A leucine on the face of a β-sheet, with side chains from both helices of a small binder gathered around it, marked this site on the SnoaL-like domain-containing protein from Lentilactobacillus. All structures and binding effects described here were predicted by computation, and none was measured.

The target sequence was MSEKEQTINQYFQLSDQASKSQAALHSIIELFADDAEIFGATGETCAGTKAITNFFTDFFNRNVKLKHLCHVFMADNHYKAEWAVSGQKKTGDLFALHGYDTYEFDSTNHIKYLKVTIAN

The 69-residue minibinder started as DDDDDDDDERVRALLRAYRSHRRIMRRFARSLVRYYADDPEELERELQQLRDMMAEFKPDVMEQIRRLR

That leucine was the target's L69. The binder's first helix ran past A96, H98, A84, E82 and H71 of the target, while the second covered L69, K67, K65 and L94. Each trial altered the template, meaning the best design so far. Replacements are always in the binder, and residues numbered 65 or higher are the target's.

The first trial was L14G+M25L+F28H. L14 had grazed the target's L94, M25 had rested on A84, and F28 had spread over L69, C70, E82, W83 and A84. The short version: binding was predicted to be much worse. No reliable pose emerged. A polar ring may have suited the largely nonpolar patch poorly, and glycine may have loosened the helix.

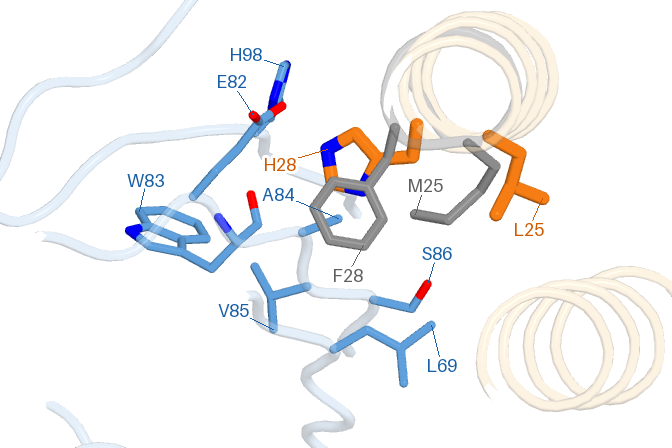
F28H and M25L, laid onto the template's pose near L69, E82 and A84, with old side chains gray, new ones orange and target residues blue. Dashes in these pictures mark polar contacts in a single prediction; the description keeps to bonds found in a majority of the models.

In I24E+M25Y+M53N, the outgoing I24 had lain against A96, L97 and H98, M25 against A84, and M53 against K67, L69 and V85. This variant was predicted to bind far worse. E24 kept the isoleucine's contacts and Y25 hydrogen-bonded to S86, but N53 held only L69, and the binder's H21 and R27 lost their hydrogen bonds. Burying polar groups probably carried a cost.

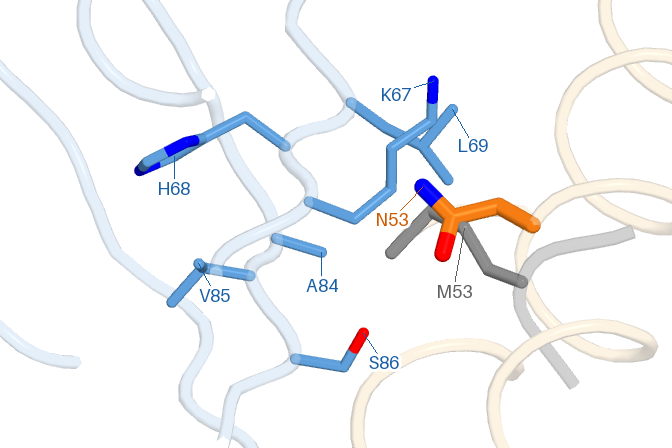
M53N beside the target's K67, L69 and V85.

F28K+E46L replaced the broadly packed phenylalanine and a glutamate that just brushed L69. So edited, the binder was expected to bind less strongly. K28 hydrogen-bonded to H71 and the E82 backbone but covered less of the sheet, while the binder's Y35 and Y36 lost their bonds to E82 and H71. The new polar contacts apparently did not repay those losses.

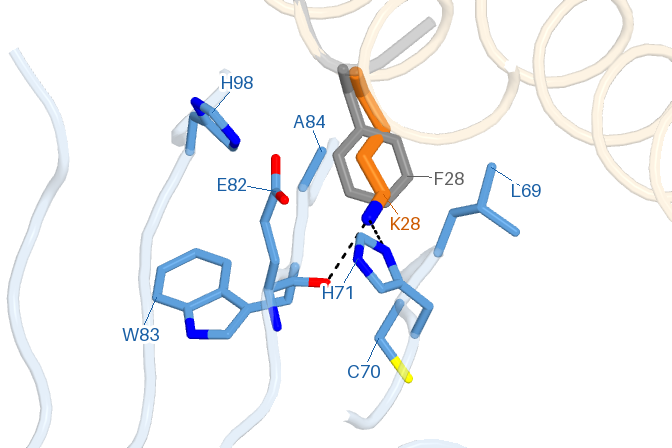
F28K among the target's L69, H71, E82 and A84.

H21L+F28K+Q64L combined that lysine with replacements of H21, which had bonded to S86 and touched A96, and Q64, which had bonded to the G92 backbone and touched L94. The modelled complex was much less stable. The binder shifted to another pose, with K28 at the target's N9 and H71, L21 scarcely engaged and L64 free. Neither leucine could supply the original hydrogen bonds, which may have helped position the helices.

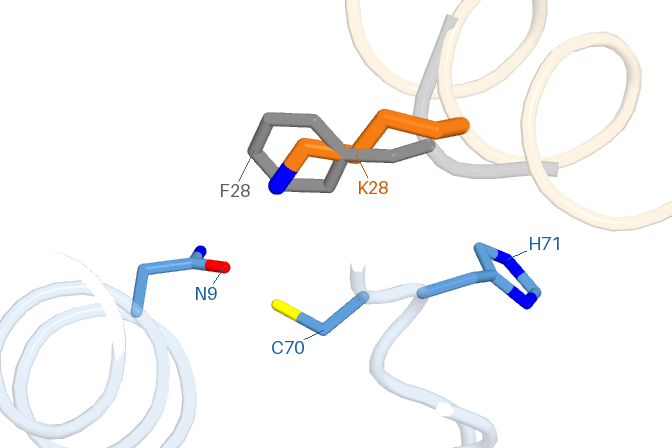
F28K near the target's N9, C70 and H71, with the old binder laid onto the new pose.

L50A+F57L+V61H changed the second helix, where L50 had covered L69, F57 had covered L94 and F95, and V61 had met L94. In short, much weaker binding was predicted. The binder found no convincing placement, plausibly because smaller or more polar side chains eroded its hydrophobic face.

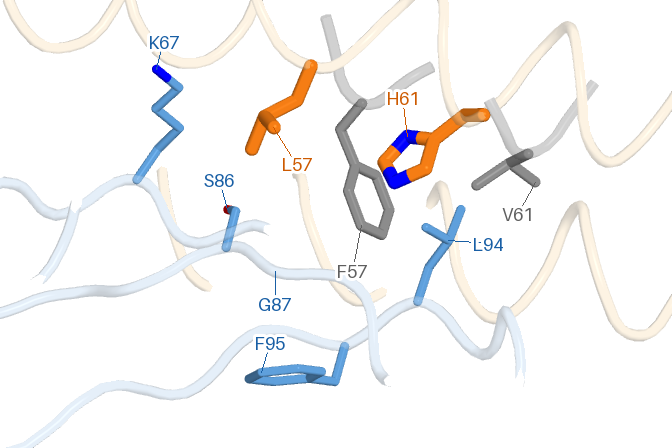
F57L and V61H near the target's S86, L94 and F95.

Next came H21I+Y36I+V61I. H21 and Y36 had hydrogen-bonded to S86 and H71, respectively, and V61 had leaned on L94. The variant bound far worse in the prediction, and its pose was uncertain. Isoleucine could make neither hydrogen bond, a possible explanation.

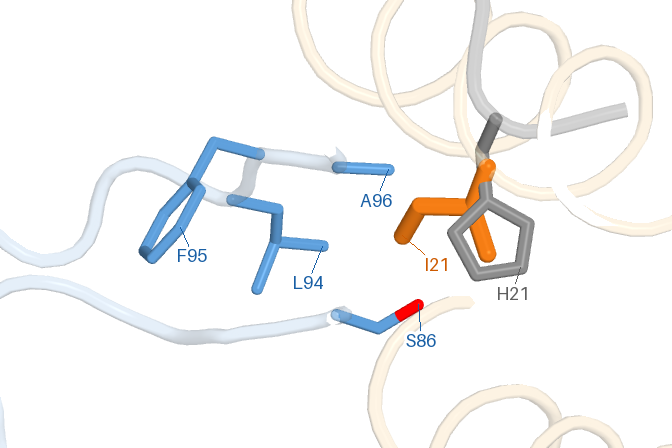
H21I beside the target's S86 and A96.

R27V+L50Y exchanged an arginine that had bonded to H98 and the N120 backbone, along with the leucine over L69. With these replacements, computed binding was much weaker. V27 hardly reached H98. Y50 still met L69, but the binder's Q49 lost that contact. Valine was presumably too short and nonpolar for this edge of the site.

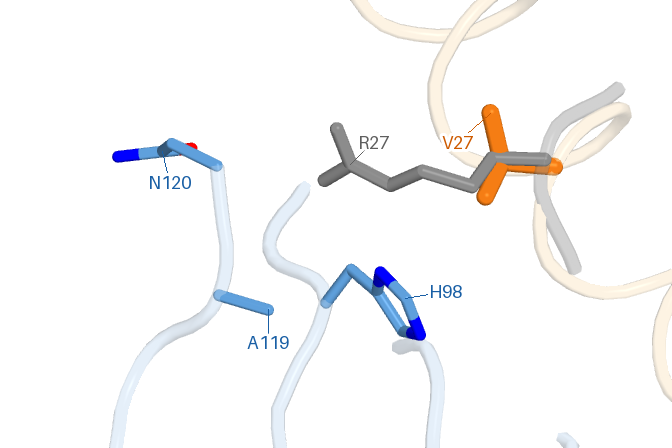
R27V next to the target's H98 and N120.

H21D+L50F again changed the partners of S86 and L69. The complex was predicted to be far less stable, and no dependable pose was found. A charge beside A96 or a bulky ring over L69 could each have been responsible.

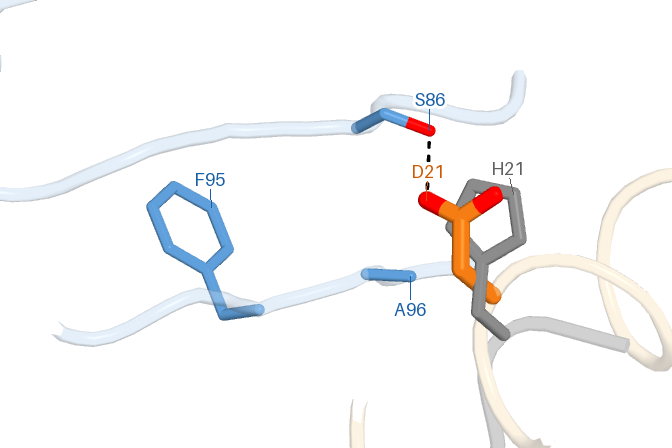
H21D near the target's S86, F95 and A96.

A17V+F28I replaced an alanine that had only skimmed L94 and the phenylalanine between L69 and E82. The short version: likely better binding, by prediction. V17 now packed against L94, while I28 retained L69, W83 and A84, although the binder's R27 lost its bond to H98. Valine may have filled spare room while isoleucine kept the patch covered. Both entered the template.

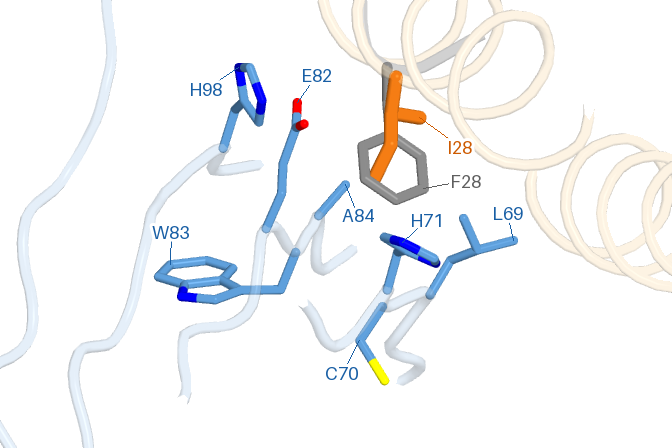
F28I over the target's L69, W83 and A84.

I28S+E46I removed that isoleucine from L69, W83 and A84, together with a glutamate at the fringe of L69 and C70. This variant was computed to bind much worse. S28 touched only H98, and I46 made no lasting contact. Serine was probably too small and polar to cover the patch.

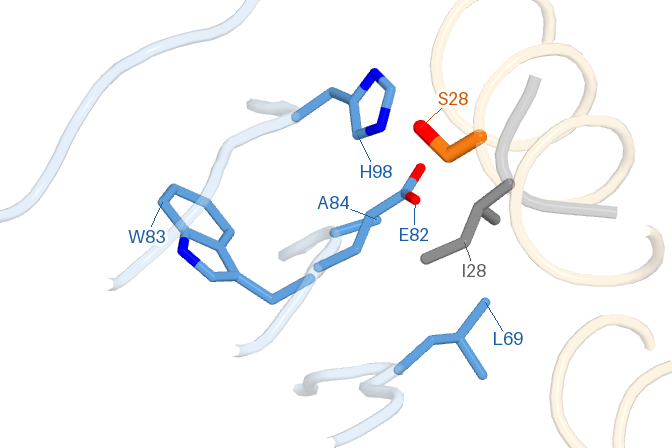
I28S with the target's L69, A84 and H98.

In L14V+F57K+Q64M, all the outgoing residues had been near L94: L14 marginally, F57 while also touching S86 and F95, and Q64 while bonding to the G92 backbone. The edited binder was expected to bind far less strongly. It had no trustworthy pose, and placing a charge where the aromatic ring had packed was a likely contributor.

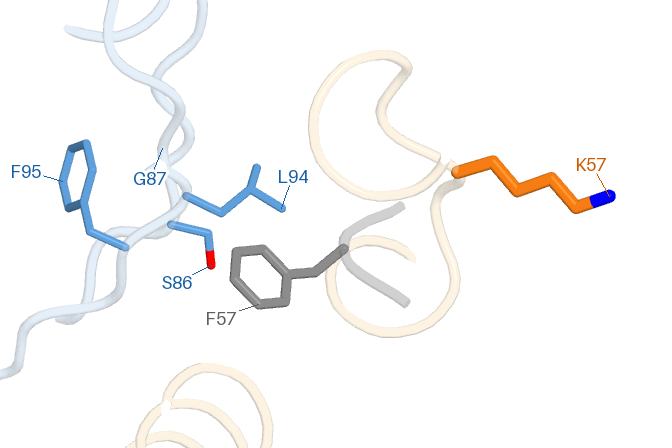
F57K, laid onto the template's pose near the target's S86, L94 and F95.

S20K+H21Q+M53V changed a serine with no stable contact, the histidine at S86 and A96, and the methionine along K67, H68 and L69. The predicted complex became more stable. K20 hydrogen-bonded to the A96 backbone, Q21 preserved the histidine's interactions, and V53 still covered K67 and L69. Nearby, the binder's I28 shifted to E82 and A84. The added backbone bond could explain the gain, though it was never tested alone. The whole set was carried forward.

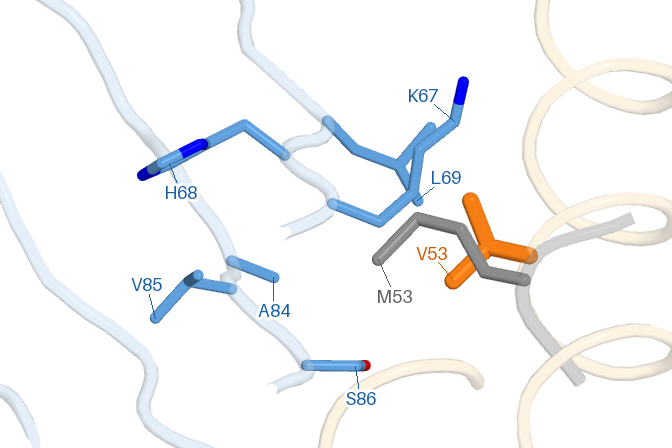
M53V against the target's K67 and L69.

I28F+E46R restored phenylalanine where isoleucine had touched E82 and A84, and replaced the glutamate grazing C70. In brief, no real change in binding was predicted. F28 spread across L69 to H71 and E82 to A84, and R46 bonded to the C70 backbone, but the binder's Y35 and Y36 lost their hydrogen bonds. Gains and losses may have cancelled, and the template stayed.

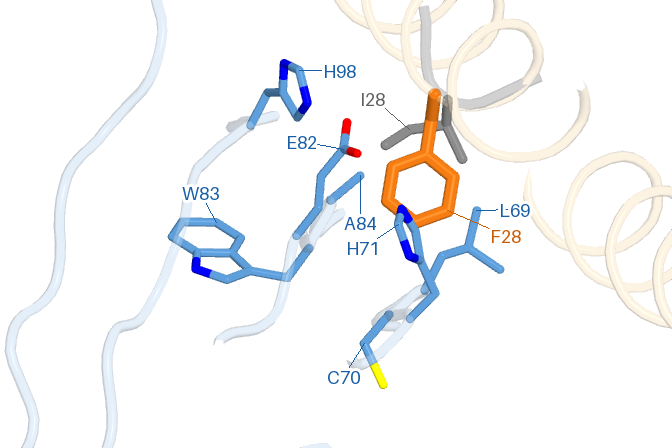
I28F among the target's L69, H71, E82 and A84.

K20V+Y35I+D60A replaced the lysine bonded to the A96 backbone, the tyrosine touching H71 and bonded to E82, and the aspartate that paired with K65 and touched L94. The variant was predicted to bind much worse. No credible pose remained, perhaps because polar anchors along the whole interface vanished together.

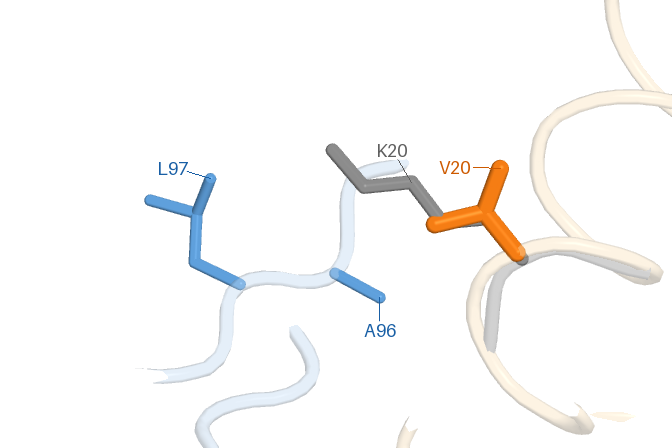
K20V, laid onto the template's pose beside the target's A96 and L97.

V11I+I28F+D60A involved a valine away from the target, the isoleucine on E82 and A84, and the aspartate paired with K65. With these changes, the binder was expected to bind about as strongly. I11 stayed clear, and F28 again broadened its contacts as the tyrosine bonds disappeared. A60 kept L94, while the binder's E56 paired with K65, possibly compensating for the aspartate.

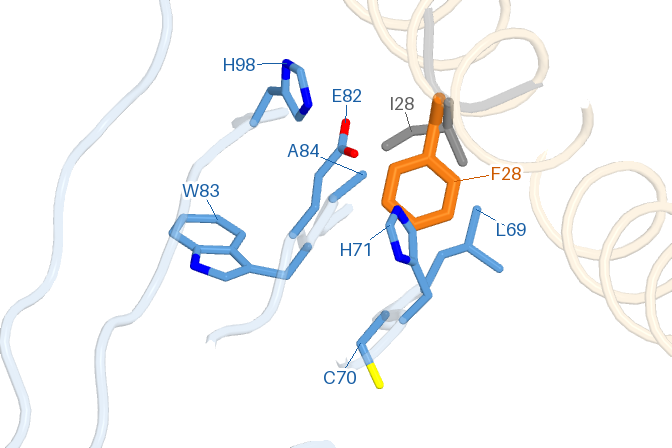
I28F over the target's C70, E82, W83 and A84.

D7N+I28F+E46R altered an aspartate outside the interface, plus I28 on E82 and A84 and E46 at the edge of C70. The modelled complex was about as stable as before. N7 made no persistent contact and the rest mirrored I28F+E46R, so position 7 seemed to matter little.

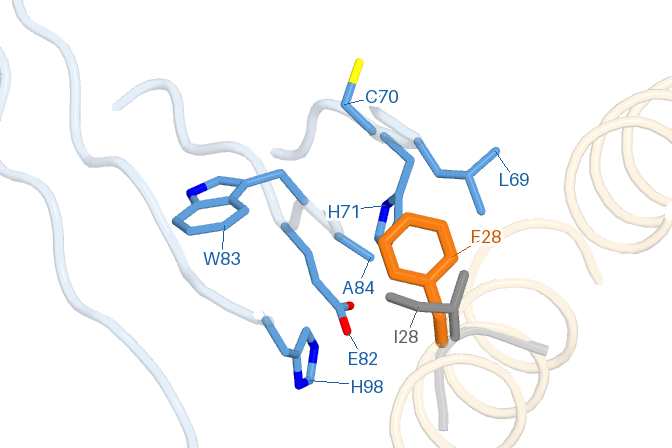
I28F near the target's L69, C70 and H71.

Y35H+D60A changed the tyrosine at H71 and E82 and the aspartate at K65. The short version: predicted binding was essentially unchanged. H35 stayed against H71 and bonded to the V72 backbone, and A60 touched L94. No substitute salt bridge appeared, suggesting that this pairing was dispensable and that the earlier K20V+Y35I+D60A loss owed more to its other replacements.

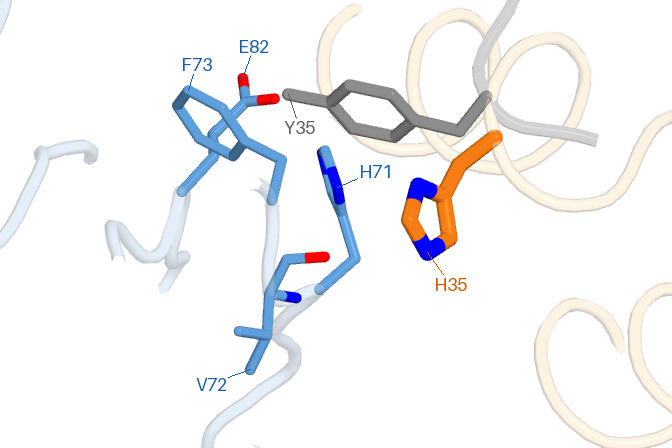
Y35H beside the target's H71, V72 and E82.

I28F+Y35H+E46R replaced the residues that had met E82 and A84, H71 and E82, and the rim of C70, respectively. This variant bound about as well in the prediction. F28 made its broad contacts, H35 touched H71 and F73, and H35 and R46 bonded to the V72 and C70 backbones. The binder's Y36 lost its bond to H71, so this looked like another even trade.

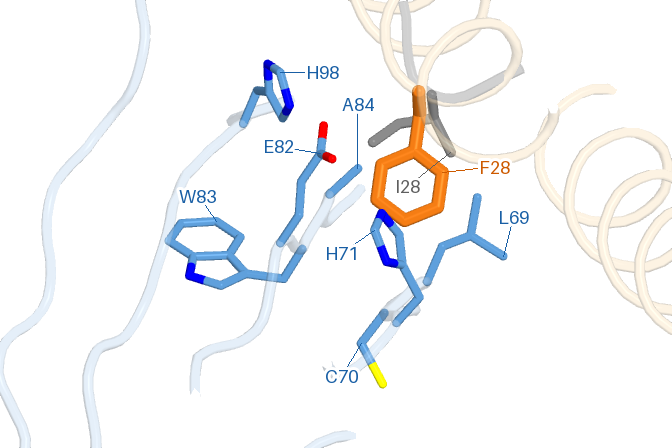
I28F with the target's L69, H71 and W83.

I28F+Q49P+V53M changed the isoleucine on E82 and A84, a glutamine skirting L69, and the valine on K67 and L69. So edited, the binder was expected to bind about as strongly. F28 and M53 recovered their starting contacts, and P49 remained peripheral. Proline usually strains a helix, and the contacts did not explain its tolerance here. Since reverting positions 28 and 53 cost nothing evident, the earlier gains may have come mainly from positions 17, 20 or 21.

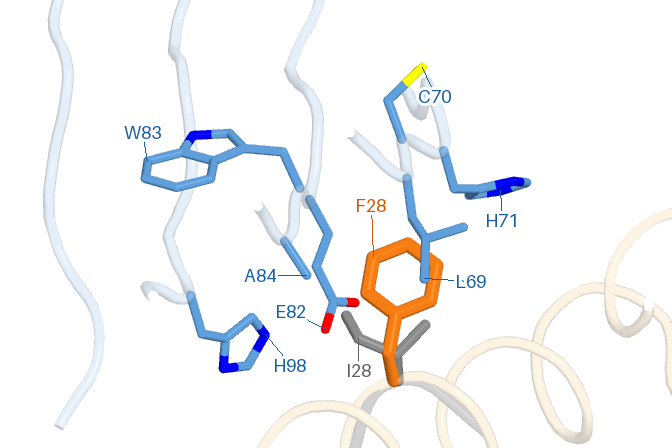
I28F facing the target's L69, E82 and A84.

The best design overall carried A17V+S20K+H21Q+F28I+M53V. It had a confidently modelled interface and was predicted to bind far better than the starting design.

Its sequence was DDDDDDDDERVRALLRVYRKQRRIMRRIARSLVRYYADDPEELERELQQLRDVMAEFKPDVMEQIRRLR

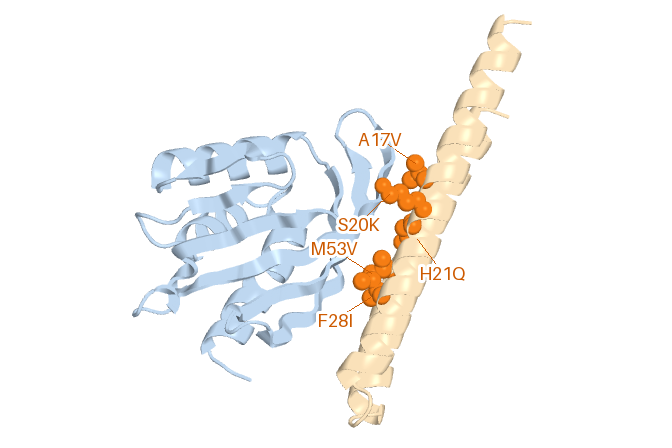
The whole final complex, with the target pale blue, the binder pale orange and side chains that differ from the start shown as orange spheres.

For this target, the predictions favored a hydrophobic face held in place by hydrogen bonds, although grouped replacements left individual contributions uncertain. The face used isoleucine or phenylalanine at binder position 28 over A84, valine or methionine at 53 and L50 over L69, I24 along A96 to H98, and V17, F57 and V61 around L94. The favored polar partners were K20 for the A96 backbone, glutamine or histidine at 21 for S86, R27 for the N120 backbone, Q64 for the G92 backbone, and tyrosine or histidine at 35 alongside Y36 near H71. The salt bridge to K65 appeared optional. The predictions argued against polar or charged residues at 24, 28, 53 and 57, aromatic rings or alanine at 50, and aliphatic side chains in place of the polar partners.